Researcher: The target is the bacterial type II secretion system protein E domain-containing protein from Enterobacteriaceae.
Target sequence: MKIRWNTFWGENDLLPPHQAEIGRDVESFAAGLRSAVRRNPDIIGIGEIRDYETADAAVRAGNTGHFCIGTMHTKSPGETFARLLGLFPPEIRDSMAAATLSPVQFILVQVPVRTNDGGRQAVREYIVITDELRDTLSRQSHATWGHYIDEIIRKEKRRIRDQVLTMYQTGSIEASEAALFIPAGEFPK
Starting minibinder, 63 residues and the first parent: MTSKRALLIAAKFLSKFRNKLDQKLFGSMIVEFFDIAFNYPDDEKEMRKKFEKTQKKYEEIAQ

Folding the sequences together gives this model.
Amino acid sequence: MKIRWNTFWGENDLLPPHQAEIGRDVESFAAGLRSAVRRNPDIIGIGEIRDYETADAAVRAGNTGHFCIGTMHTKSPGETFARLLGLFPPEIRDSMAAATLSPVQFILVQVPVRTNDGGRQAVREYIVITDELRDTLSRQSHATWGHYIDEIIRKEKRRIRDQVLTMYQTGSIEASEAALFIPAGEFPK
Amino acid sequence: MTSKRALLIAAKFLSKFRNKLDQKLFGSMIVEFFDIAFNYPDDEKEMRKKFEKTQKKYEEIAQ
């Protein structure tokens, strides 16, 4: 489960949080974003990206050279581009692929697991979109990006299930908690 | 849980390293910062102390 953040900027932030969320059309959101950029923010926080207006604004903000953080509901880093592109009208998705790939530098999926001591620990999957990976992805259909990314994570043994299995084997979590992430046939005997 | 304020503080530290580190090294730093934010969401003083320590670590590695 991806960690959710509201885009509310506290009193110490330069970004005007409420005006961008009041406007529902692209022009209103774009105007709010343009105003925020003029106020010279160091960081642009973009709330949960779940519709076309927000996705378009996120892509535009990322391409302006600002340091941006956005959130989405995804199950793996590879799922992220398909989910993001799926928020755009079907007829422009192919043309938007390069624009969505260009600004993304890092994708993190982080979820808590309950530990046997009564606490919790984060487990995560992530991918760094290096210049080399970006170039590779740009040379192939965006339909293949999810599989390509998640295969990198699998081959490097950095899946959440790999981490959970280790935690189970070392006694940090119970079988019932591990079963939320590991298929039954993959438990060691 | 990671609060919005914890995320913003982490992001401010991270932004100082944008384009100044190897991209994979930067990714490792992001993971460490988000782990700190996960573990100290309500203790900003300790969280910032951990972030500063992590920042020094990566500055030394980048040399």
Structures and outcomes alike are computed, not measured: each change in binding reflects how a structure prediction model rates that variant's interface.

Would Val31Met + Phe38Arg make the binder better?

Modeller: Probably not; the variant is predicted to be far worse, so the parent stays. Both residues sit on the binder's helix 2. Phe38 packs against the target's Pro112, Arg120, Gln121 and Ala122, and its backbone hydrogen-bonds to Arg120. Arg38 keeps no lasting contact, and Met31 only grazes Arg124, where Val31 also packed on Phe106 and Tyr126. The binder settles in a different pose. A likely reason is that a positive charge replaces an aromatic ring beside the target's own Arg120, though the two substitutions can't be separated.

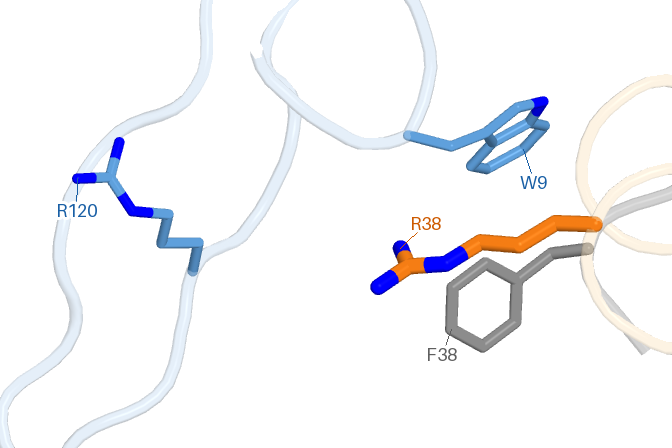
Close-up of Phe38Arg, with the old binder laid onto the new pose: old side chain gray, new one orange, and the target's Trp9 and Arg120 blue. Throughout, dashed lines are the polar contacts of just the one model drawn; only those that persist from model to model count as bonds in the text.

Researcher: How does Lys4Pro + Phe26Lys fare against the parent?

Modeller: It is predicted to fare far worse, and the parent is kept. On helix 1, Lys4 packs on the target's Thr7, while Pro4 moves to Ile3. On helix 2, Phe26 packs on the target's Phe67, while Lys26 lies against Val128 instead. The pose shifts, and nearby Gln23 loses its hydrogen bonds to Asp131. One plausible factor is the loss of an aromatic partner for Phe67, but Pro4 may share the blame.

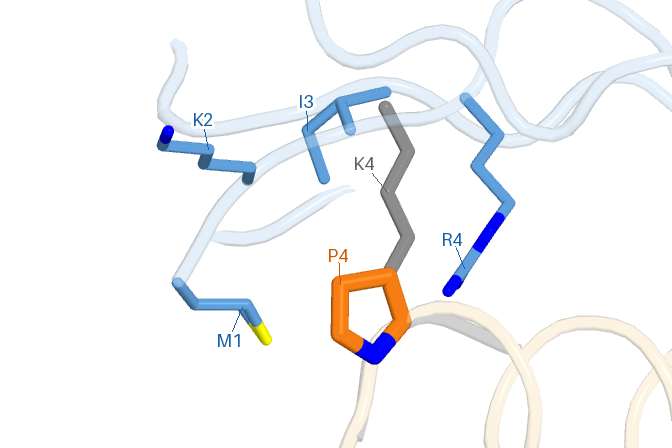
Close-up of Lys4Pro, with the old binder laid onto the new pose and the target's Met1, Lys2, Ile3 and Arg4 drawn.

Researcher: Does Leu7Met + Ser15Phe sacrifice binding strength?

Modeller: No, predicted strength improves, and this variant becomes the parent. Both positions are on helix 1. Ser15 already packs on the target's Ile43 and Phe67; Phe15 keeps those contacts and adds Asp42. Met7 trades Leu7's packing on Trp5 for light touches on Trp9 and Ile69. The binder's Arg18 also loses its hydrogen bond to the backbone of Gly65. The larger, greasier side chain at 15 probably helps, although Met7 arrived with it.

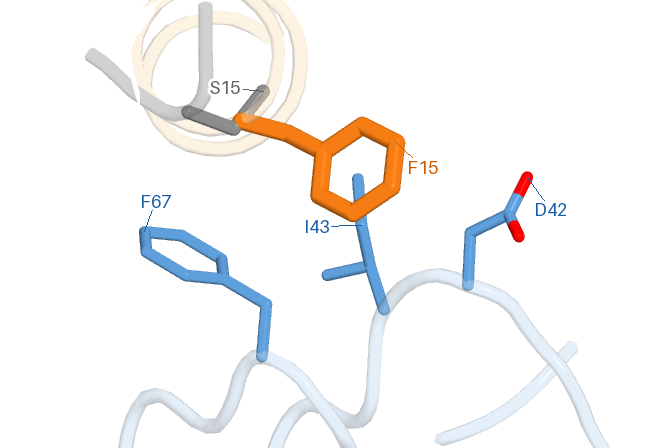
Close-up of Ser15Phe beside the target's Asp42, Ile43 and Phe67.

Researcher: Is Met7Val + Gly27Ile favourable or unfavourable for binding?

Modeller: Unfavourable, by a large predicted margin; the parent is unchanged. Yet both new residues touch more of the target. Val7 packs on Ile3, Trp5, Trp9 and Ile69, and Ile27, on helix 2, packs on Tyr126 and Val128, which Gly27 barely reached. The cost shows at the binder's Gln23, which gives up Thr130 and its hydrogen bonds to Asp131. Perhaps the added bulk at 27 disturbs that polar contact, but the pairing leaves this open.

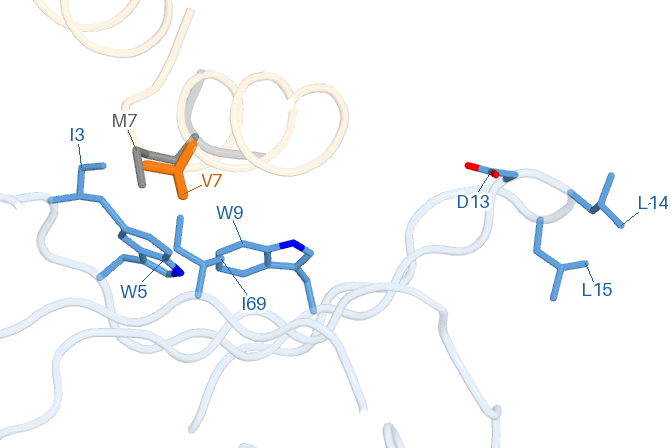
Close-up of Met7Val with the target's Ile3, Trp5, Trp9, Asp13, Leu14, Leu15 and Ile69.

Researcher: Would Met7Leu + Phe15Met make the binder better?

Modeller: Probably not; it is predicted to be worse, and the parent remains. Met15 packs on the same target residues as Phe15: Asp42, Ile43 and Phe67. Leu7 still grazes Ile69 but no longer Trp9. The pose shifts somewhat. These contacts don't really explain the drop, and either substitution could be responsible.

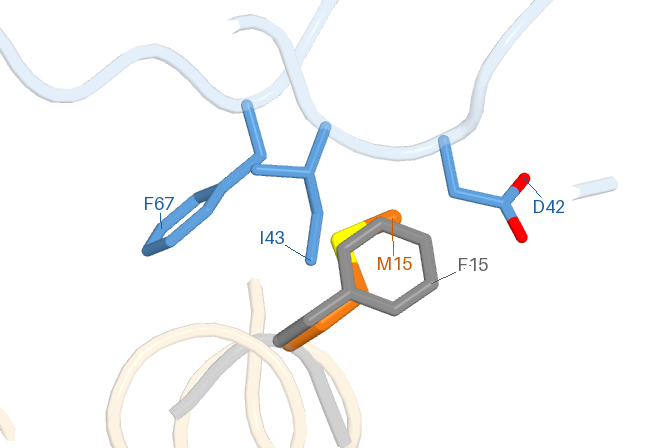
Close-up of Phe15Met with the target's Asp42, Ile43 and Phe67.

Researcher: How does Ser3Glu + Leu8Glu compare with the parent?

Modeller: It is predicted to fare about equally, so the parent is retained. Both sites are on helix 1. Neither Ser3 nor Glu3 holds the target. Leu8 has no lasting contact in this parent, whereas Glu8 packs on the target's Trp9. That extra contact brings no predicted gain, perhaps because a charged side chain gets little from an aromatic surface.

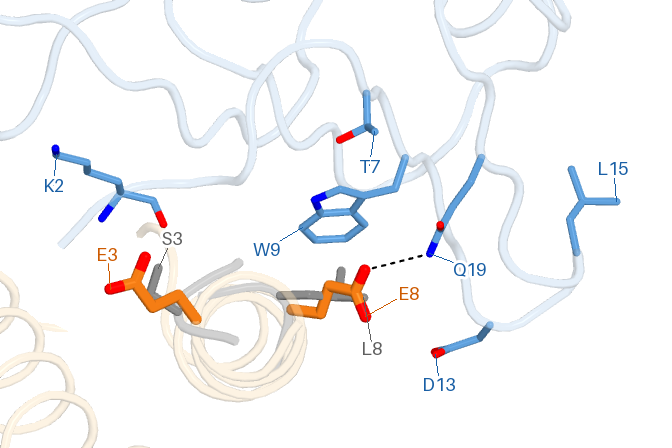
Close-up of Ser3Glu and Leu8Glu with the target's Lys2, Thr7, Trp9, Asp13, Leu15 and Gln19.

Researcher: Does Asp35Leu + Phe38Ile sacrifice binding strength?

Modeller: Yes, a great deal of predicted strength is lost, and the parent stands. On helix 2, Asp35 forms a salt bridge with the target's Arg124; Leu35 still packs there but has no charge to offer. Ile38 only brushes Gln110, Ala122 and Arg124, losing Phe38's broad packing and its backbone hydrogen bond to Arg120. The missing charge and the missing ring are both reasonable suspects, and this variant can't rank them.

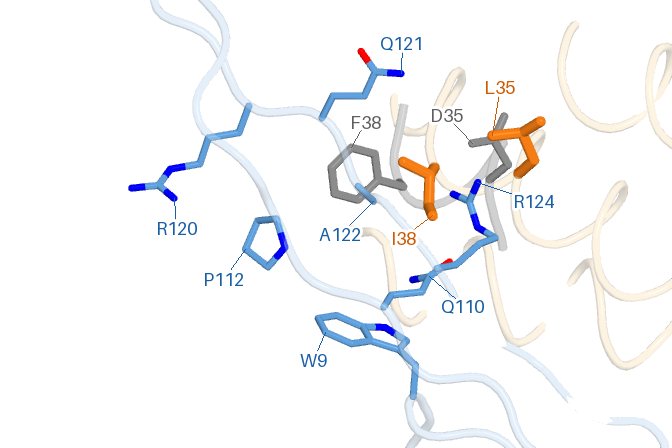
Close-up of Asp35Leu and Phe38Ile with the target's Trp9, Gln110, Pro112, Arg120, Gln121, Ala122 and Arg124.

Researcher: Is Arg18Met + Phe34Ile favourable or unfavourable?

Modeller: Unfavourable, and strongly so in the prediction; the parent holds. The direct contacts look intact: Met18, in the loop after helix 1, still packs on the target's Phe67, and Ile34, on helix 2, still packs on Leu108. But the pose shifts, Val31 loses Arg124, and Phe38's backbone loses its hydrogen bond to Arg120. The smaller, non-aromatic Ile34 may fill the space less well, though that is only a partial explanation.

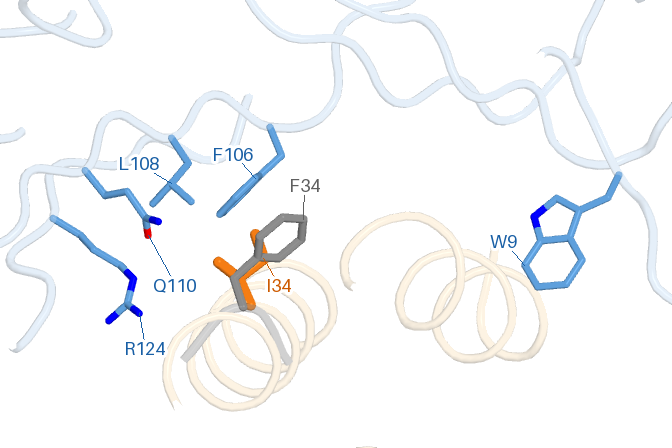
Close-up of Phe34Ile with the target's Trp9, Phe106, Leu108, Gln110 and Arg124.

Researcher: Would Arg18Leu + Phe38Ser make the binder better?

Modeller: Probably not; it is predicted to be far worse, and the parent carries on. Leu18 keeps Arg18's packing on the target's Phe67. Ser38, by contrast, makes only slight contact with Gln110, Ala122 and Arg124, in place of Phe38's packing on Pro112, Arg120, Gln121 and Ala122. Phe26 also lets go of Phe67. A small polar side chain probably can't replace the ring at 38, though Leu18 isn't cleared.

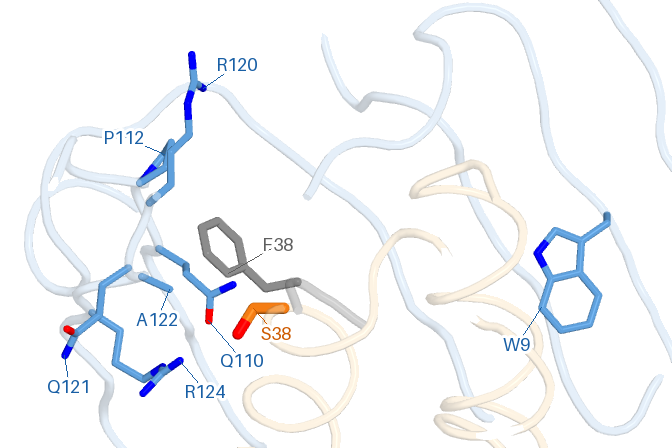
Close-up of Phe38Ser with the target's Trp9, Gln110, Pro112, Arg120, Gln121, Ala122 and Arg124.

Researcher: How does Phe15Lys + Asp35Glu fare against the parent?

Modeller: It is predicted to fare better, and it becomes the new parent. Lys15 packs on the same target residues as Phe15: Asp42, Ile43 and Phe67. Glu35 preserves the salt bridge with Arg124. The pose shifts, Met7 now packs on Thr71, and Arg18 hydrogen-bonds to the backbone of Gly65. Lysine's positive charge near Asp42 may be an advantage, but the gain belongs to the pair.

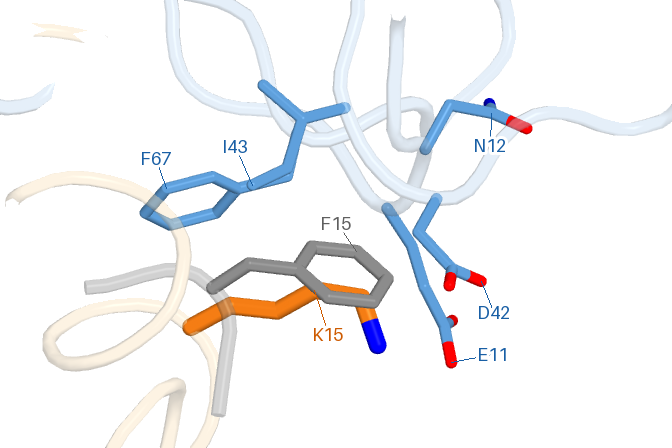
Close-up of Phe15Lys with the target's Glu11, Asn12, Asp42, Ile43 and Phe67.

Researcher: Does Lys4Phe + Val31Leu sacrifice binding strength?

Modeller: No, predicted strength improves again, and this variant takes over as the parent. Lys4 barely meets the target's Gln19, while Phe4 packs on Thr7, Trp9, Gly45, Ile46 and Gly47. Leu31 keeps Phe106 and Tyr126 but drops Val31's contact with Arg124. The new aromatic packing at 4 is the likelier source of the gain, without being proven by this pair.

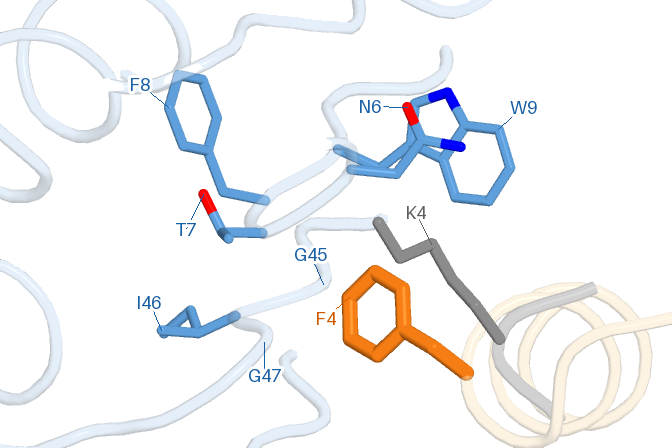
Close-up of Lys4Phe with the target's Asn6, Thr7, Phe8, Trp9, Gly45, Ile46 and Gly47.

Researcher: Is Leu31Met + Glu35Ala favourable or unfavourable?

Modeller: Unfavourable, with a large predicted loss; the parent is kept. Met31 actually gains contacts, adding the target's Leu108 and Arg124 to Phe106 and Tyr126. Ala35 merely grazes Arg124, and the salt bridge is gone. Lys15 forms a new one with Asp42, yet the variant still falls. Losing the negative charge opposite Arg124 is a sensible explanation, with Met31 not excluded.

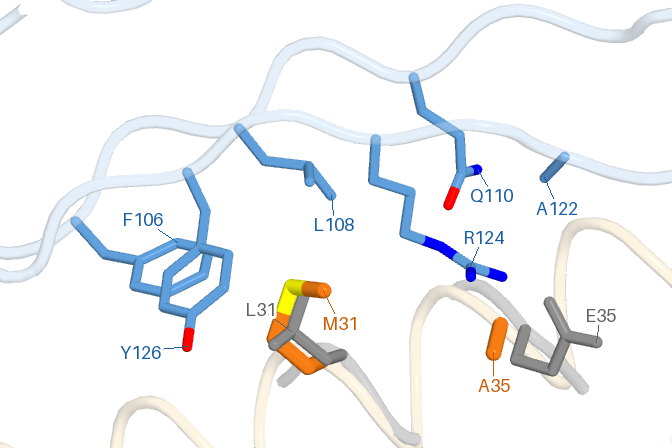
Close-up of Leu31Met and Glu35Ala with the target's Phe106, Leu108, Gln110, Ala122, Arg124 and Tyr126.

Researcher: Would Thr2Phe + Arg18Glu make the binder better?

Modeller: Probably not; it looks unchanged in the prediction, so the parent stays. Thr2, in the loop before helix 1, has no lasting contact, and Phe2 only skims the target's Gln110. Glu18 still packs on Phe67 but loses Arg18's hydrogen bond to the backbone of Gly65. That bond may therefore contribute little, unless Phe2 masks a small cost.

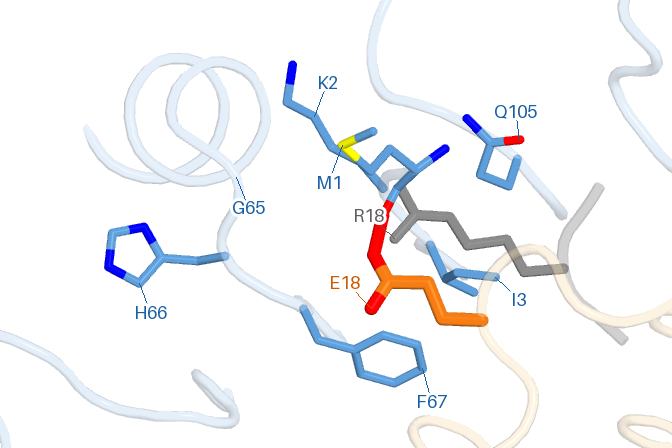
Close-up of Arg18Glu with the target's Met1, Lys2, Ile3, Gly65, His66, Phe67 and Gln105.

Researcher: How does Phe4Tyr + Met7Leu compare with the parent?

Modeller: It is predicted to fare worse, and the parent is unchanged. Tyr4 loses all of Phe4's lasting contacts with the target's Thr7, Trp9, Gly45, Ile46 and Gly47. Leu7 only grazes Ile69, where Met7 packs on both Ile69 and Thr71. Tyrosine's added polar hydroxyl may suit the site at 4 less well, but both positions lose ground together.

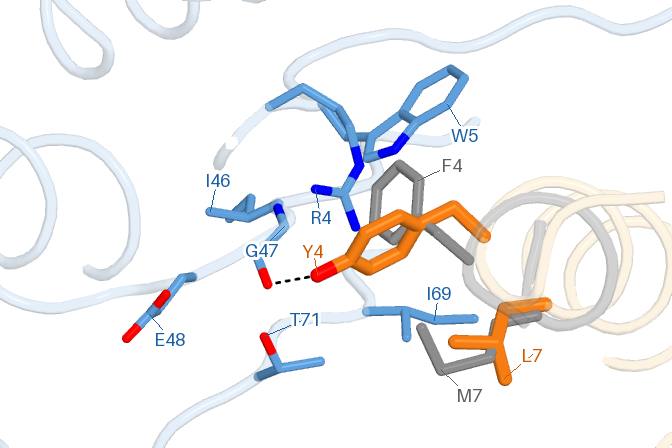
Close-up of Phe4Tyr and Met7Leu with the target's Arg4, Trp5, Ile46, Gly47, Glu48, Ile69 and Thr71.

Researcher: Does Phe33Ala + Phe38Tyr sacrifice binding strength?

Modeller: Yes, some predicted strength is sacrificed, and the parent stands. Position 33, on helix 2, has no lasting target contact with either side chain. Tyr38 packs on Gln110 and Ala122 but loses Pro112, Arg120 and Gln121, along with the backbone hydrogen bond to Arg120. Lys12 gains a salt bridge with Asp13, which doesn't make up the difference. The extra hydroxyl may fit poorly at 38, though Phe33Ala could also matter.

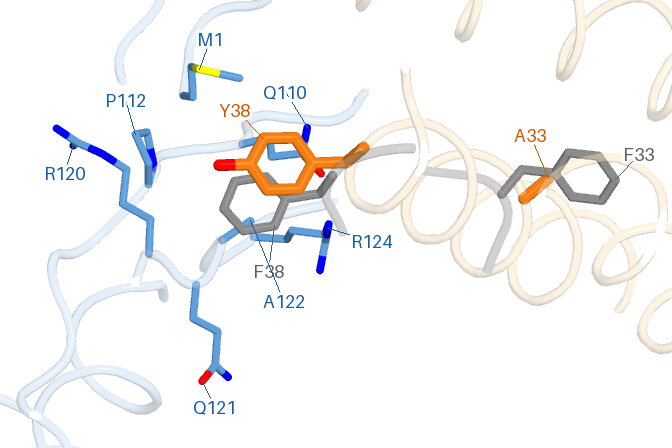
Close-up of Phe33Ala and Phe38Tyr with the target's Met1, Gln110, Pro112, Arg120, Gln121, Ala122 and Arg124.

Researcher: Which design stands at the end, and what does this target want from a binder?

Modeller: The best design is the parent from Lys4Phe + Val31Leu. Relative to the start it carries Lys4Phe, Leu7Met, Ser15Lys, Val31Leu and Asp35Glu, and it is predicted to be far better.
Final sequence: MTSFRAMLIAAKFLKKFRNKLDQKLFGSMILEFFEIAFNYPDDEKEMRKKFEKTQKKYEEIAQ

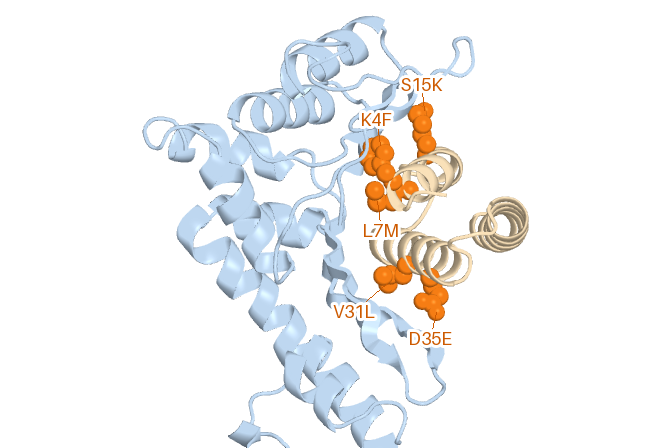
The whole final complex, target pale blue and binder pale orange, with the side chains that differ from the start as orange spheres.

The predictions favor phenylalanine at binder position 38, against the target's Pro112, Arg120, Gln121 and Ala122: Arg, Ile, Ser and Tyr all come out lower, though always with a second substitution. They favor an acid at 35 to pair with Arg124, since both variants lacking that charge fall sharply. At 4, Phe looks better than Lys, Pro or Tyr, packing around Trp9 and Ile46. Position 15 accepts Phe or Lys beside Asp42, Ile43 and Phe67, with Lys in the best design. Leucine at 31 suits Phe106 and Tyr126, and Met at 7 outlasts Val and Leu for reasons the contacts leave unclear. Phe26 and Phe34 are best left aromatic, against Phe67 and Leu108, and Gln23 should stay free to bond with Asp131. The things to avoid are a positive charge at 38, a neutral side chain at 35 and bulk at 27. Because every variant paired two substitutions, these remain leanings, not isolated effects.